A nanobody against a RusA family endonuclease

The target was an endonuclease of the RusA family, with the sequence: MKVFLVIDGEPVGKERPRMNSITKRIYTPNKTRDYEELIKWLYQSKVKYRFTGYIKMTLRCYYSIAKSNSKKIKEQKRNNVLRPNKKPDIDNVVKIIADSLNEIAYKDDTQIVEVVASKYYSDKPRVEVILEDVI

The binder was a nanobody, which started as: QWQLVESGGGLVQAGGSLRLSCTASGFTVRDYSMGWYRQTAGNEREWVAFILLGGFTSYADSVKGRFTISRDNAKNTVYLQMNSLKPEDTAVYYCAARSYGSTTASWGQGTPVTVSS

Modelled complex:
Amino acid sequence: MKVFLVIDGEPVGKERPRMNSITKRIYTPNKTRDYEELIKWLYQSKVKYRFTGYIKMTLRCYYSIAKSNSKKIKEQKRNNVLRPNKKPDIDNVVKIIADSLNEIAYKDDTQIVEVVASKYYSDKPRVEVILEDVI
Amino acid sequence: QWQLVESGGGLVQAGGSLRLSCTASGFTVRDYSMGWYRQTAGNEREWVAFILLGGFTSYADSVKGRFTISRDNAKNTVYLQMNSLKPEDTAVYYCAARSYGSTTASWGQGTPVTVSS
Repeated sequence: MKVFLVIDGEPVGKERPRMNSITKRIYTPNKTRDYEELIKWLYQSKVKYRFTGYIKMTLRCYYSIAKSNSKKIKEQKRNNVLRPNKKPDIDNVVKIIADSLNEIAYKDDTQIVEVVASKYYSDKPRVEVILEDVI
Repeated sequence: QWQLVESGGGLVQAGGSLRLSCTASGFTVRDYSMGWYRQTAGNEREWVAFILLGGFTSYADSVKGRFTISRDNAKNTVYLQMNSLKPEDTAVYYCAARSYGSTTASWGQGTPVTVSS
């Protein structure tokens, strides 16, 4: 089985939980929390399939092209002659996607046995998620 | 007690508009991600729209440009403004809420919408 999901918006990476210095409560920053919720809602809303076996995950991460860039730089980014050398790091994007889909797309992300992830620029920032059964 | 109550459904002509309301009691909509779903007879529930804690909104392709989800924290209510309605939009519309970190949503009872040709 092969599932394709598009998460609109700039890629977001998993961050460590933070402590509020006044209340001493552990919290997740709003940006990270919103992105996790987006991933969960999208999968549950668009996909009925749940993976019970081994999984291959492929991510294509599309970062925004700055409006202030020159016409030449923008074109180089659109053609992926230039690739994103900026945050979030690709491993943190993999982690936030994989963690967010626990108990939704699969029981546990330990079922993911293969990951392929790439950074690109695009005028339409997004993360494309492909999940496939292995075997 | 903890409840979601939908209202504003009814019969409308194609091309018309309706505004659905989802009022929460026992919790504050500001603290939840909220969504709208719809269901036709013999089919599974279909996602329509959601609004996240930070205010980000997203829509199903079939309703983009016609439907708008919004949140009014003062009234503890989430709305679905439905414009340019089509017969295909005929369904029972459900409101849903999910707290941060939850894998399950809580549902209202639904409000029927009928769009006549």

The site lay along a helical stretch of the target from Asn30 to Lys46, together with a strand (Val6 to Asp8) and the loop residues Lys48, Glu103 and Ile104. Residues are numbered sequentially along each chain, not by an antibody scheme. Every structure and binding outcome described here was computed, not measured.

Round 1 made the swap Arg98Lys in CDR3, the binder's third antigen-binding loop, and predicted affinity was essentially unchanged. The positive charge was conserved, and neither version could be placed reliably on the target. The starting design remained the baseline, the best design so far and the parent of each new variant.

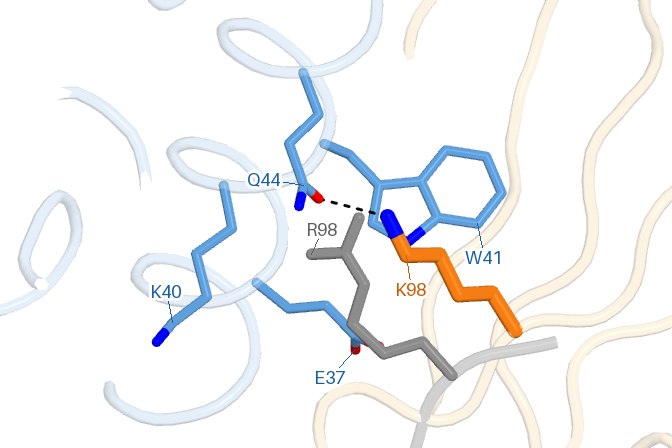
Arg98Lys is shown with target Glu37, Lys40, Trp41 and Gln44, the old side chain in gray, the new in orange and the target residues in blue. Dashes in these pictures mark polar contacts in a single prediction; only those that persist from model to model count as bonds in the text.

Round 2 tried Leu52His/Leu53Ser/Gly101Arg, and the variant was predicted to bind more weakly. Two CDR2 leucines became polar and CDR3 gained a charge, but with no dependable binding geometry, no contact could be blamed. The swaps were dropped.

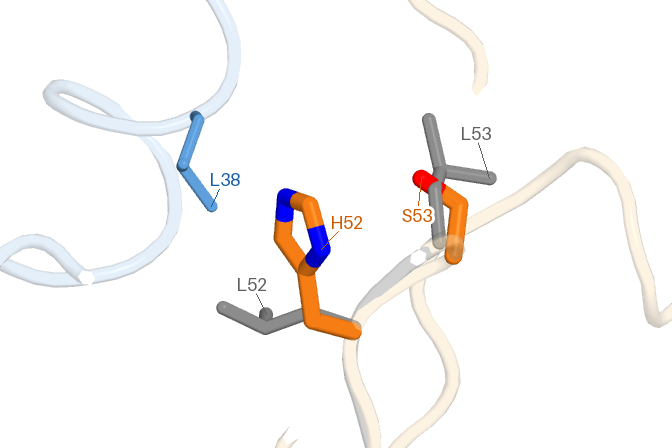
Leu52His and Leu53Ser are shown with target Leu38, the old binder laid onto the new pose.

In round 3, Ser33Leu/Met34His/Gly101Val lowered predicted affinity and was set aside. It altered two CDR1 neighbours and replaced a flexible CDR3 glycine. The binder's placement was still too uncertain to explain the loss.

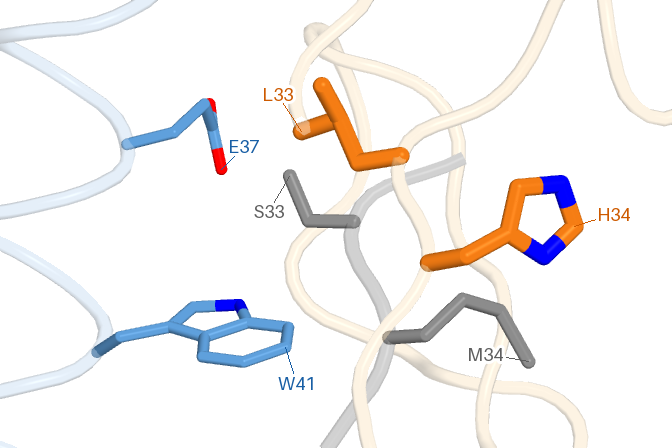
Ser33Leu and Met34His are shown with target Glu37 and Trp41.

Round 4 combined Ser33Asn/Leu53Asp/Ser58Leu, across CDR1 and CDR2, and was predicted to be harmful. Again there were no trustworthy contacts to interpret, and the baseline stood.

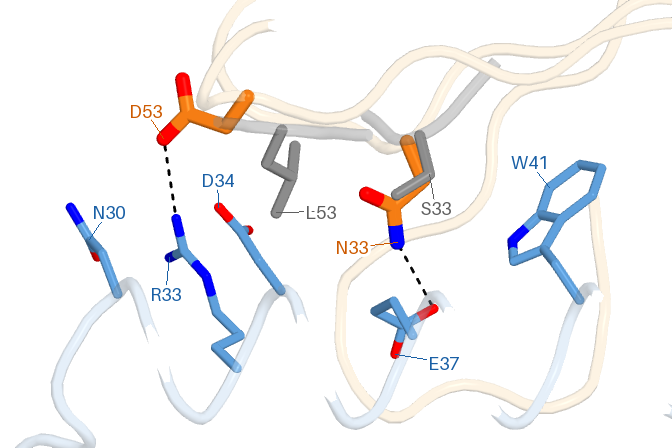
Leu53Asp and Ser33Asn are shown with target Asn30, Arg33, Asp34, Glu37 and Trp41.

With Met34Val/Phe50Met/Leu52Tyr in round 5, predicted affinity was lower. The set shortened a CDR1 side chain and moved an aromatic ring within CDR2, but gave no settled complex to show why it failed. It was not kept.

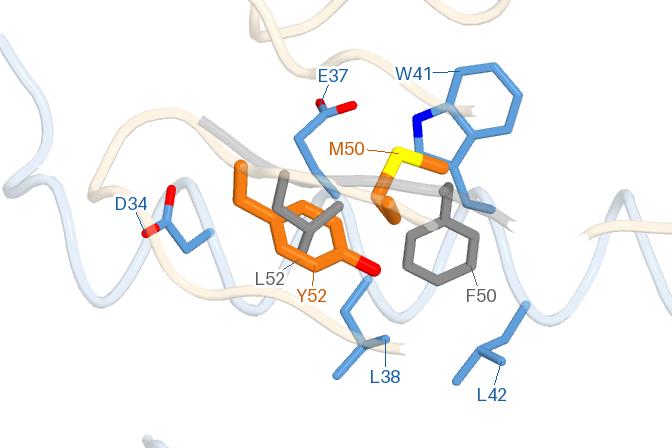
Leu52Tyr and Phe50Met are shown with target Asp34, Glu37, Leu38, Trp41 and Leu42.

Round 6 introduced Gly35Ile at the end of CDR1, which was predicted to weaken binding and was discarded. A branched side chain may fit poorly where glycine had none, though there was no reliable interface against which to check this.

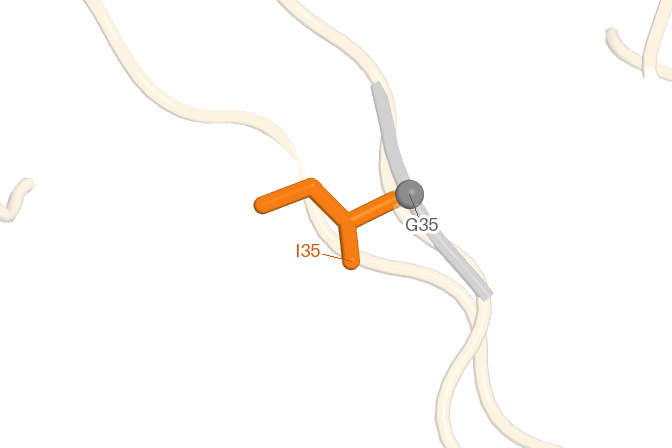
Gly35Ile is shown with the old binder laid onto the new pose and no target residue near enough to draw.

Round 7 introduced Ser58Tyr in CDR2, and the design was predicted to bind more tightly. The nanobody now took up a defined position, with Tyr58 resting against target Leu38. The ring probably reached a nonpolar surface that serine was too small to cover. This became the baseline.

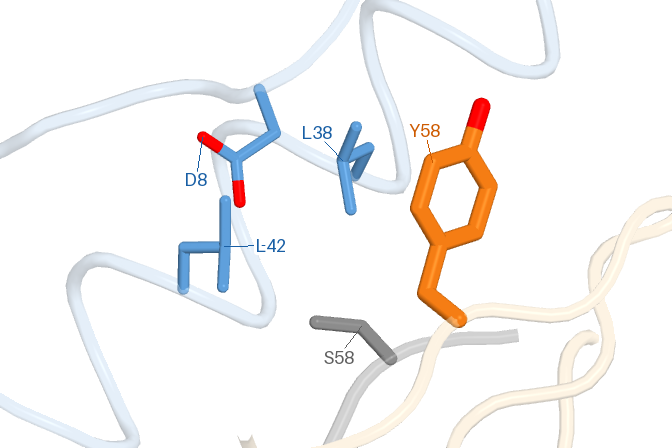
Ser58Tyr is shown with target Asp8, Leu38 and Leu42.

In round 8, the CDR2 swap Leu52Phe made predicted affinity far higher. Leucine had lain against target Asp34 and Leu38; phenylalanine kept both and extended to Glu37 and Trp41. A broad, flat ring seems well suited to this patch, which spans successive turns of the helix. Binder Tyr58 also gained packing against target Asp8 and Leu42 and a hydrogen bond to the Asp8 backbone, while binder Ser33 lost its hydrogen bond to target Glu37. Phe52 was carried forward.

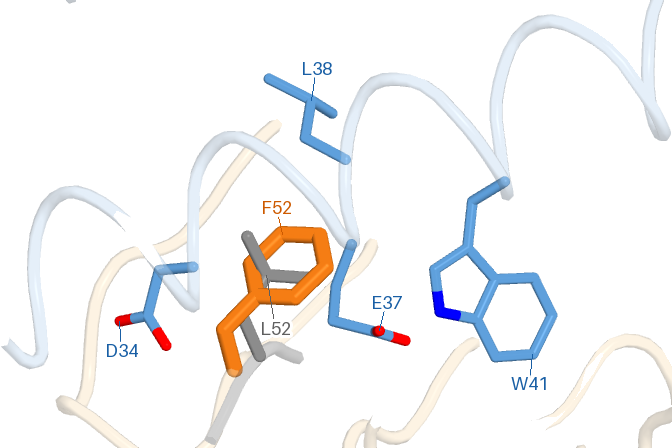
Leu52Phe is shown with target Asp34, Glu37, Leu38 and Trp41.

Round 9 changed CDR3 with Tyr100Gln/Gly101Ala/Thr103Asp, and the modelled interface deteriorated sharply. Gln100 still lay against target Arg33 and Glu37 but lacked the tyrosine's hydrogen bond to Glu36. Ala101 lost the glycine's backbone hydrogen bond to target Glu37. Thr103 had touched target Ile104 and bonded through its backbone to Gln44, whereas aspartate only grazed Gln44, perhaps because a negative charge is unwelcome near target Glu103 and Ile104.

Elsewhere, binder Ser33 and Tyr37 lost contacts with target Trp41, and Tyr37 lost its hydrogen bond to target Ser45. New contacts from binder Trp47 and Tyr58 to Trp41, and from binder Gly55 to target Asp34, did not compensate. No one swap could be singled out, and all were dropped.

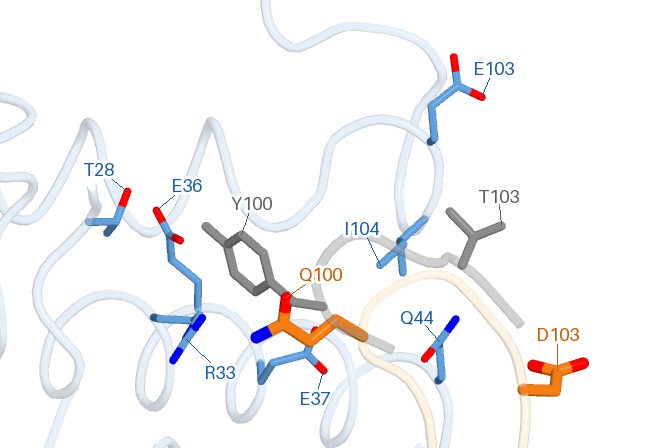
Tyr100Gln and Thr103Asp are shown with target residues including Arg33, Glu36, Glu37, Gln44 and Ile104.

Round 10 tried Ser33Asn/Arg98Lys/Thr103Leu, and the modelled interface improved. In CDR1, Ser33 had hydrogen-bonded to target Trp41; asparagine instead lay against that ring and bonded to Glu37. In CDR3, Lys98 gave up the arginine's salt bridge to target Glu37 but kept its Trp41 packing and its hydrogen bond to Gln44. Leu103 preserved the backbone bond to target Gln44 and the contact with Ile104, which a nonpolar side chain may suit better. Binder Tyr100 lost its bond to target Glu36, and binder Ala105 its packing against Trp41.

Arg98Lys alone had been neutral, but in a design with no settled position, so the credit could not be divided. All three swaps entered the baseline.

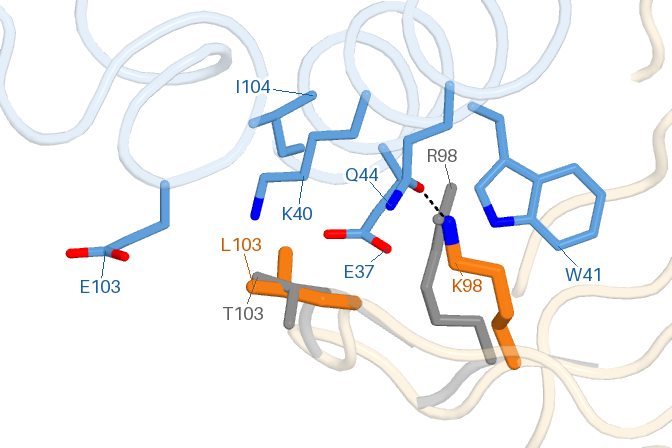
Arg98Lys and Thr103Leu are shown with target Glu37, Lys40, Trp41, Gln44, Glu103 and Ile104.

The round 11 variant, Met34Val/Phe50Tyr/Gly54Glu, was predicted to bind far more weakly. In the baseline, Met34 of CDR1 only brushed target Trp41, while in CDR2 Phe50 covered target Leu38, Trp41 and Leu42, and the Gly54 backbone bonded to Asp34. After the swaps the binder could no longer be placed with confidence. A hydroxyl on a nonpolar patch or a carboxylate beside Asp34 could each be costly, but neither was tested alone. The baseline was retained.

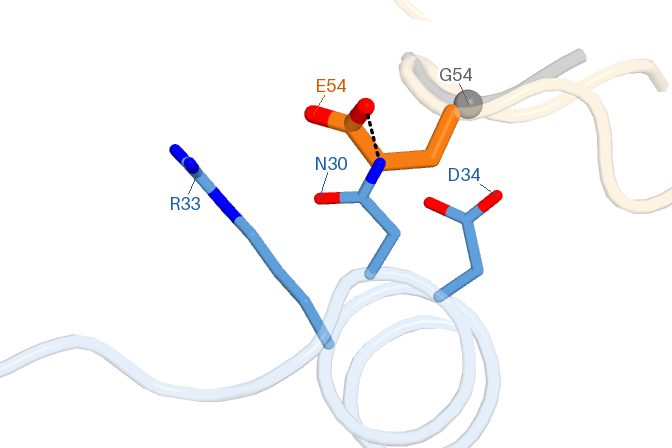
Gly54Glu is shown with target Asn30, Arg33 and Asp34.

Round 12 combined Phe56Leu/Ser99Ala/Ala105Ile, which was predicted to be helpful. In CDR2, Leu56 kept the phenylalanine's packing against target Asp34 and Leu38 and added a backbone hydrogen bond to Asp34, as did its neighbour Gly55. The smaller side chain may have let the loop settle closer to that residue. In CDR3, position 99 grazed target Glu37 as before, and Ile105 just reached target Trp41, where alanine had made no steady contact. The binder's framework Tyr37 also gained a hydrogen bond to Trp41. The gain belonged to the set as a whole, which became the baseline.

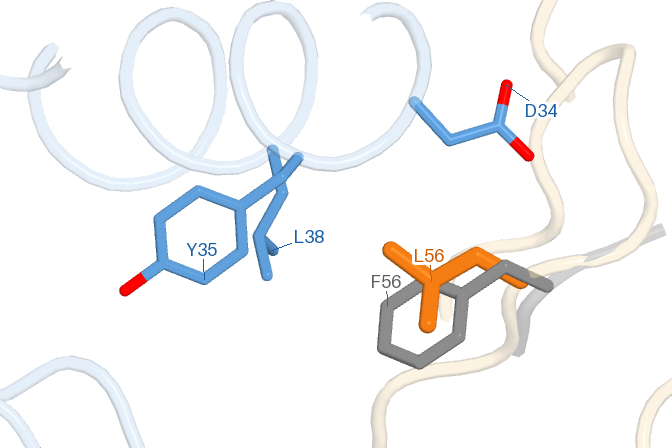
Phe56Leu is shown with target Asp34, Tyr35 and Leu38.

In round 13, Leu53Arg/Ala96Leu/Lys98Met gave lower predicted affinity. Leu53 in CDR2 had scarcely met target Asp34; arginine formed a salt bridge with Glu37 but also lay against the like-charged Arg33. In CDR3, Leu96 lost the alanine's faint contact with target Trp41, and Met98 stayed on that ring without the lysine's hydrogen bond to Gln44.

The binder also shifted. Its Trp47 gained packing against target Trp41 and its Ser102 a bond to Gln44, but its Asn33 came off Trp41 and its Tyr37 lost hydrogen bonds to Trp41 and Ser45. The new salt bridge apparently did not repay these disturbances, and the swaps were discarded.

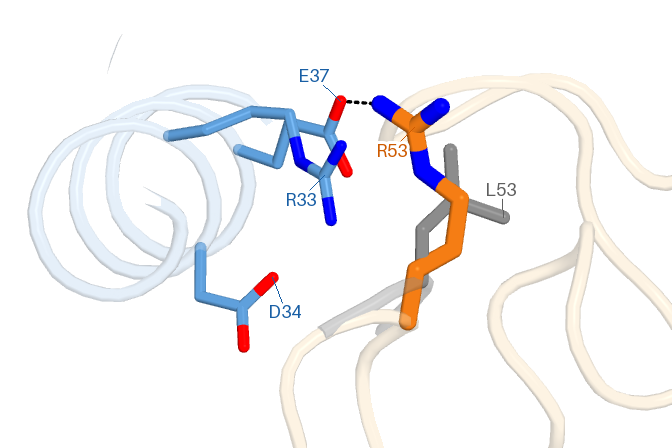
Leu53Arg is shown with target Arg33, Asp34 and Glu37.

Round 14 made the CDR3 swap Tyr100Arg, predicted to be harmless but of no clear benefit. Arginine lay against target Arg33 and Glu37 just as tyrosine had. Any repulsion from Arg33 may have been offset by the nearby glutamate. The baseline kept Tyr100.

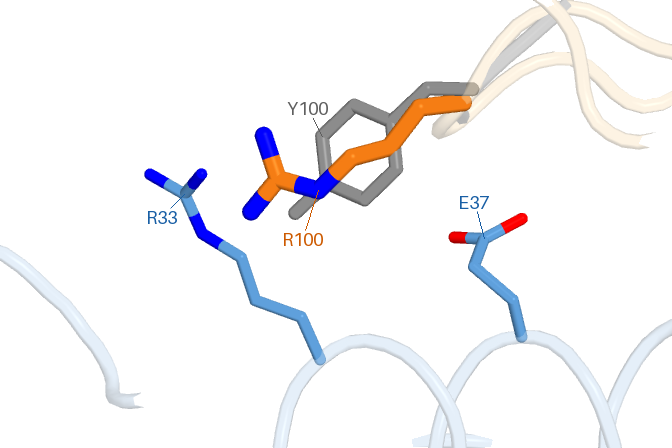
Tyr100Arg is shown with target Arg33 and Glu37.

With Phe52Asn in round 15, predicted affinity fell steeply. The CDR2 ring had covered target Asp34, Glu37, Leu38 and Trp41, and with a small polar amide in its place the binder had no dependable position. This single swap supported the view that Phe52 anchored the interface, and the phenylalanine stayed.

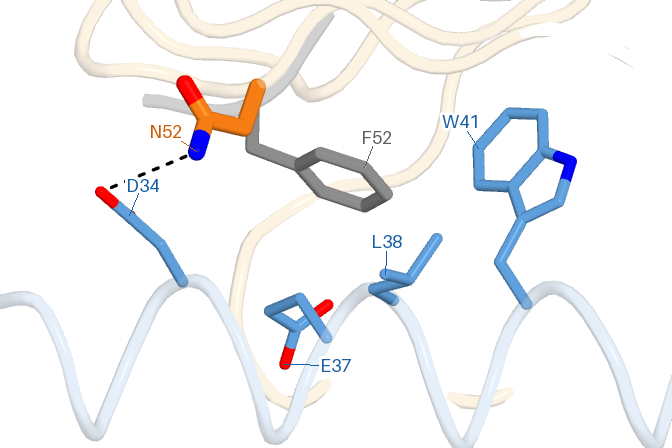
Phe52Asn is shown with target Asp34, Glu37, Leu38 and Trp41.

Round 16 tried Leu53Tyr in CDR2, and the design was predicted to bind more weakly. Tyrosine exchanged the leucine's light touch on target Asp34 for packing against Arg33, while binder Lys98 lost its hydrogen bond to target Gln44. The ring may have nudged the binder enough to loosen a contact further along the helix. The swap was not kept.

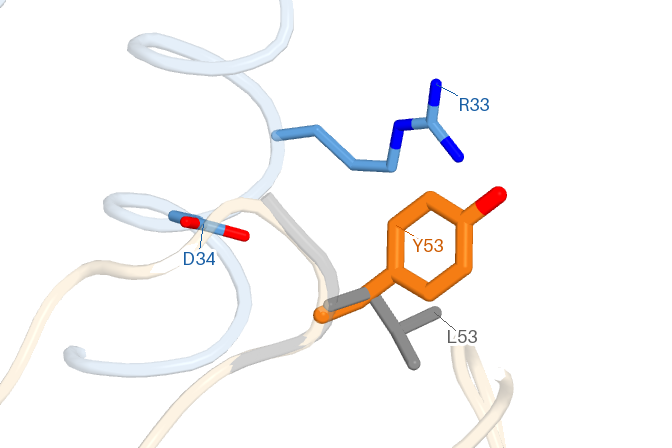
Leu53Tyr is shown with target Arg33 and Asp34.

The best design overall was the baseline from round 12, carrying Ser33Asn/Leu52Phe/Phe56Leu/Ser58Tyr/Arg98Lys/Ser99Ala/Thr103Leu/Ala105Ile. It had a confidently modelled interface and was predicted to bind far more tightly than the starting design. Its sequence was: QWQLVESGGGLVQAGGSLRLSCTASGFTVRDYNMGWYRQTAGNEREWVAFIFLGGLTYYADSVKGRFTISRDNAKNTVYLQMNSLKPEDTAVYYCAAKAYGSLTISWGQGTPVTVSS

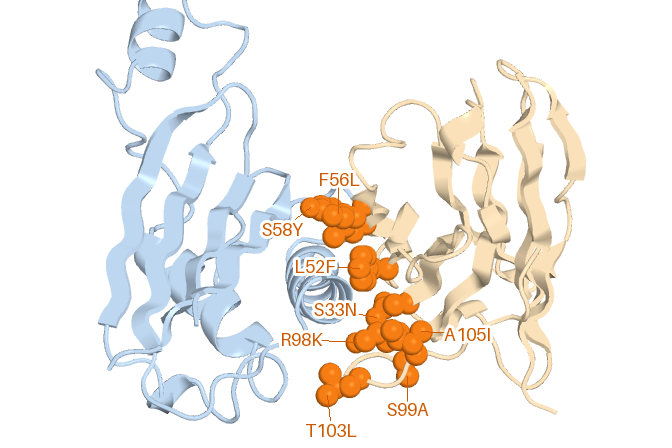
The whole final complex is shown with the target in pale blue, the binder in pale orange and the side chains that differ from the start as orange spheres.

Against this target, the predictions favored aromatic cover for the helical patch of Leu38, Trp41 and Leu42. The clearest evidence was for binder Phe52 and Tyr58, each supported by a single swap, with Phe50 and framework Trp47 completing the cover. Around this core they favored hydrogen bonds: from the backbone of binder Gly54, Gly55 and Leu56 to target Asp34, from binder Asn33 and the Gly101 backbone to target Glu37, from binder Lys98 and the Leu103 backbone to target Gln44, and from binder Tyr37 to target Trp41 and Ser45. At the margins, binder Leu103 offered a nonpolar partner to target Ile104, and framework Lys64 formed a salt bridge with target Asp8 despite the binder's nearby Asp61. Position 100 accepted either tyrosine or arginine.

The predictions disfavored a small polar residue at binder position 52 and tyrosine at 53, where no design with a replacement for leucine matched its baseline. On the weaker evidence of combined swaps, they also argued against acidic residues at 54 and 103, against replacing Gly101, and against gaining a peripheral contact at the expense of the hydrogen bonds along the helix.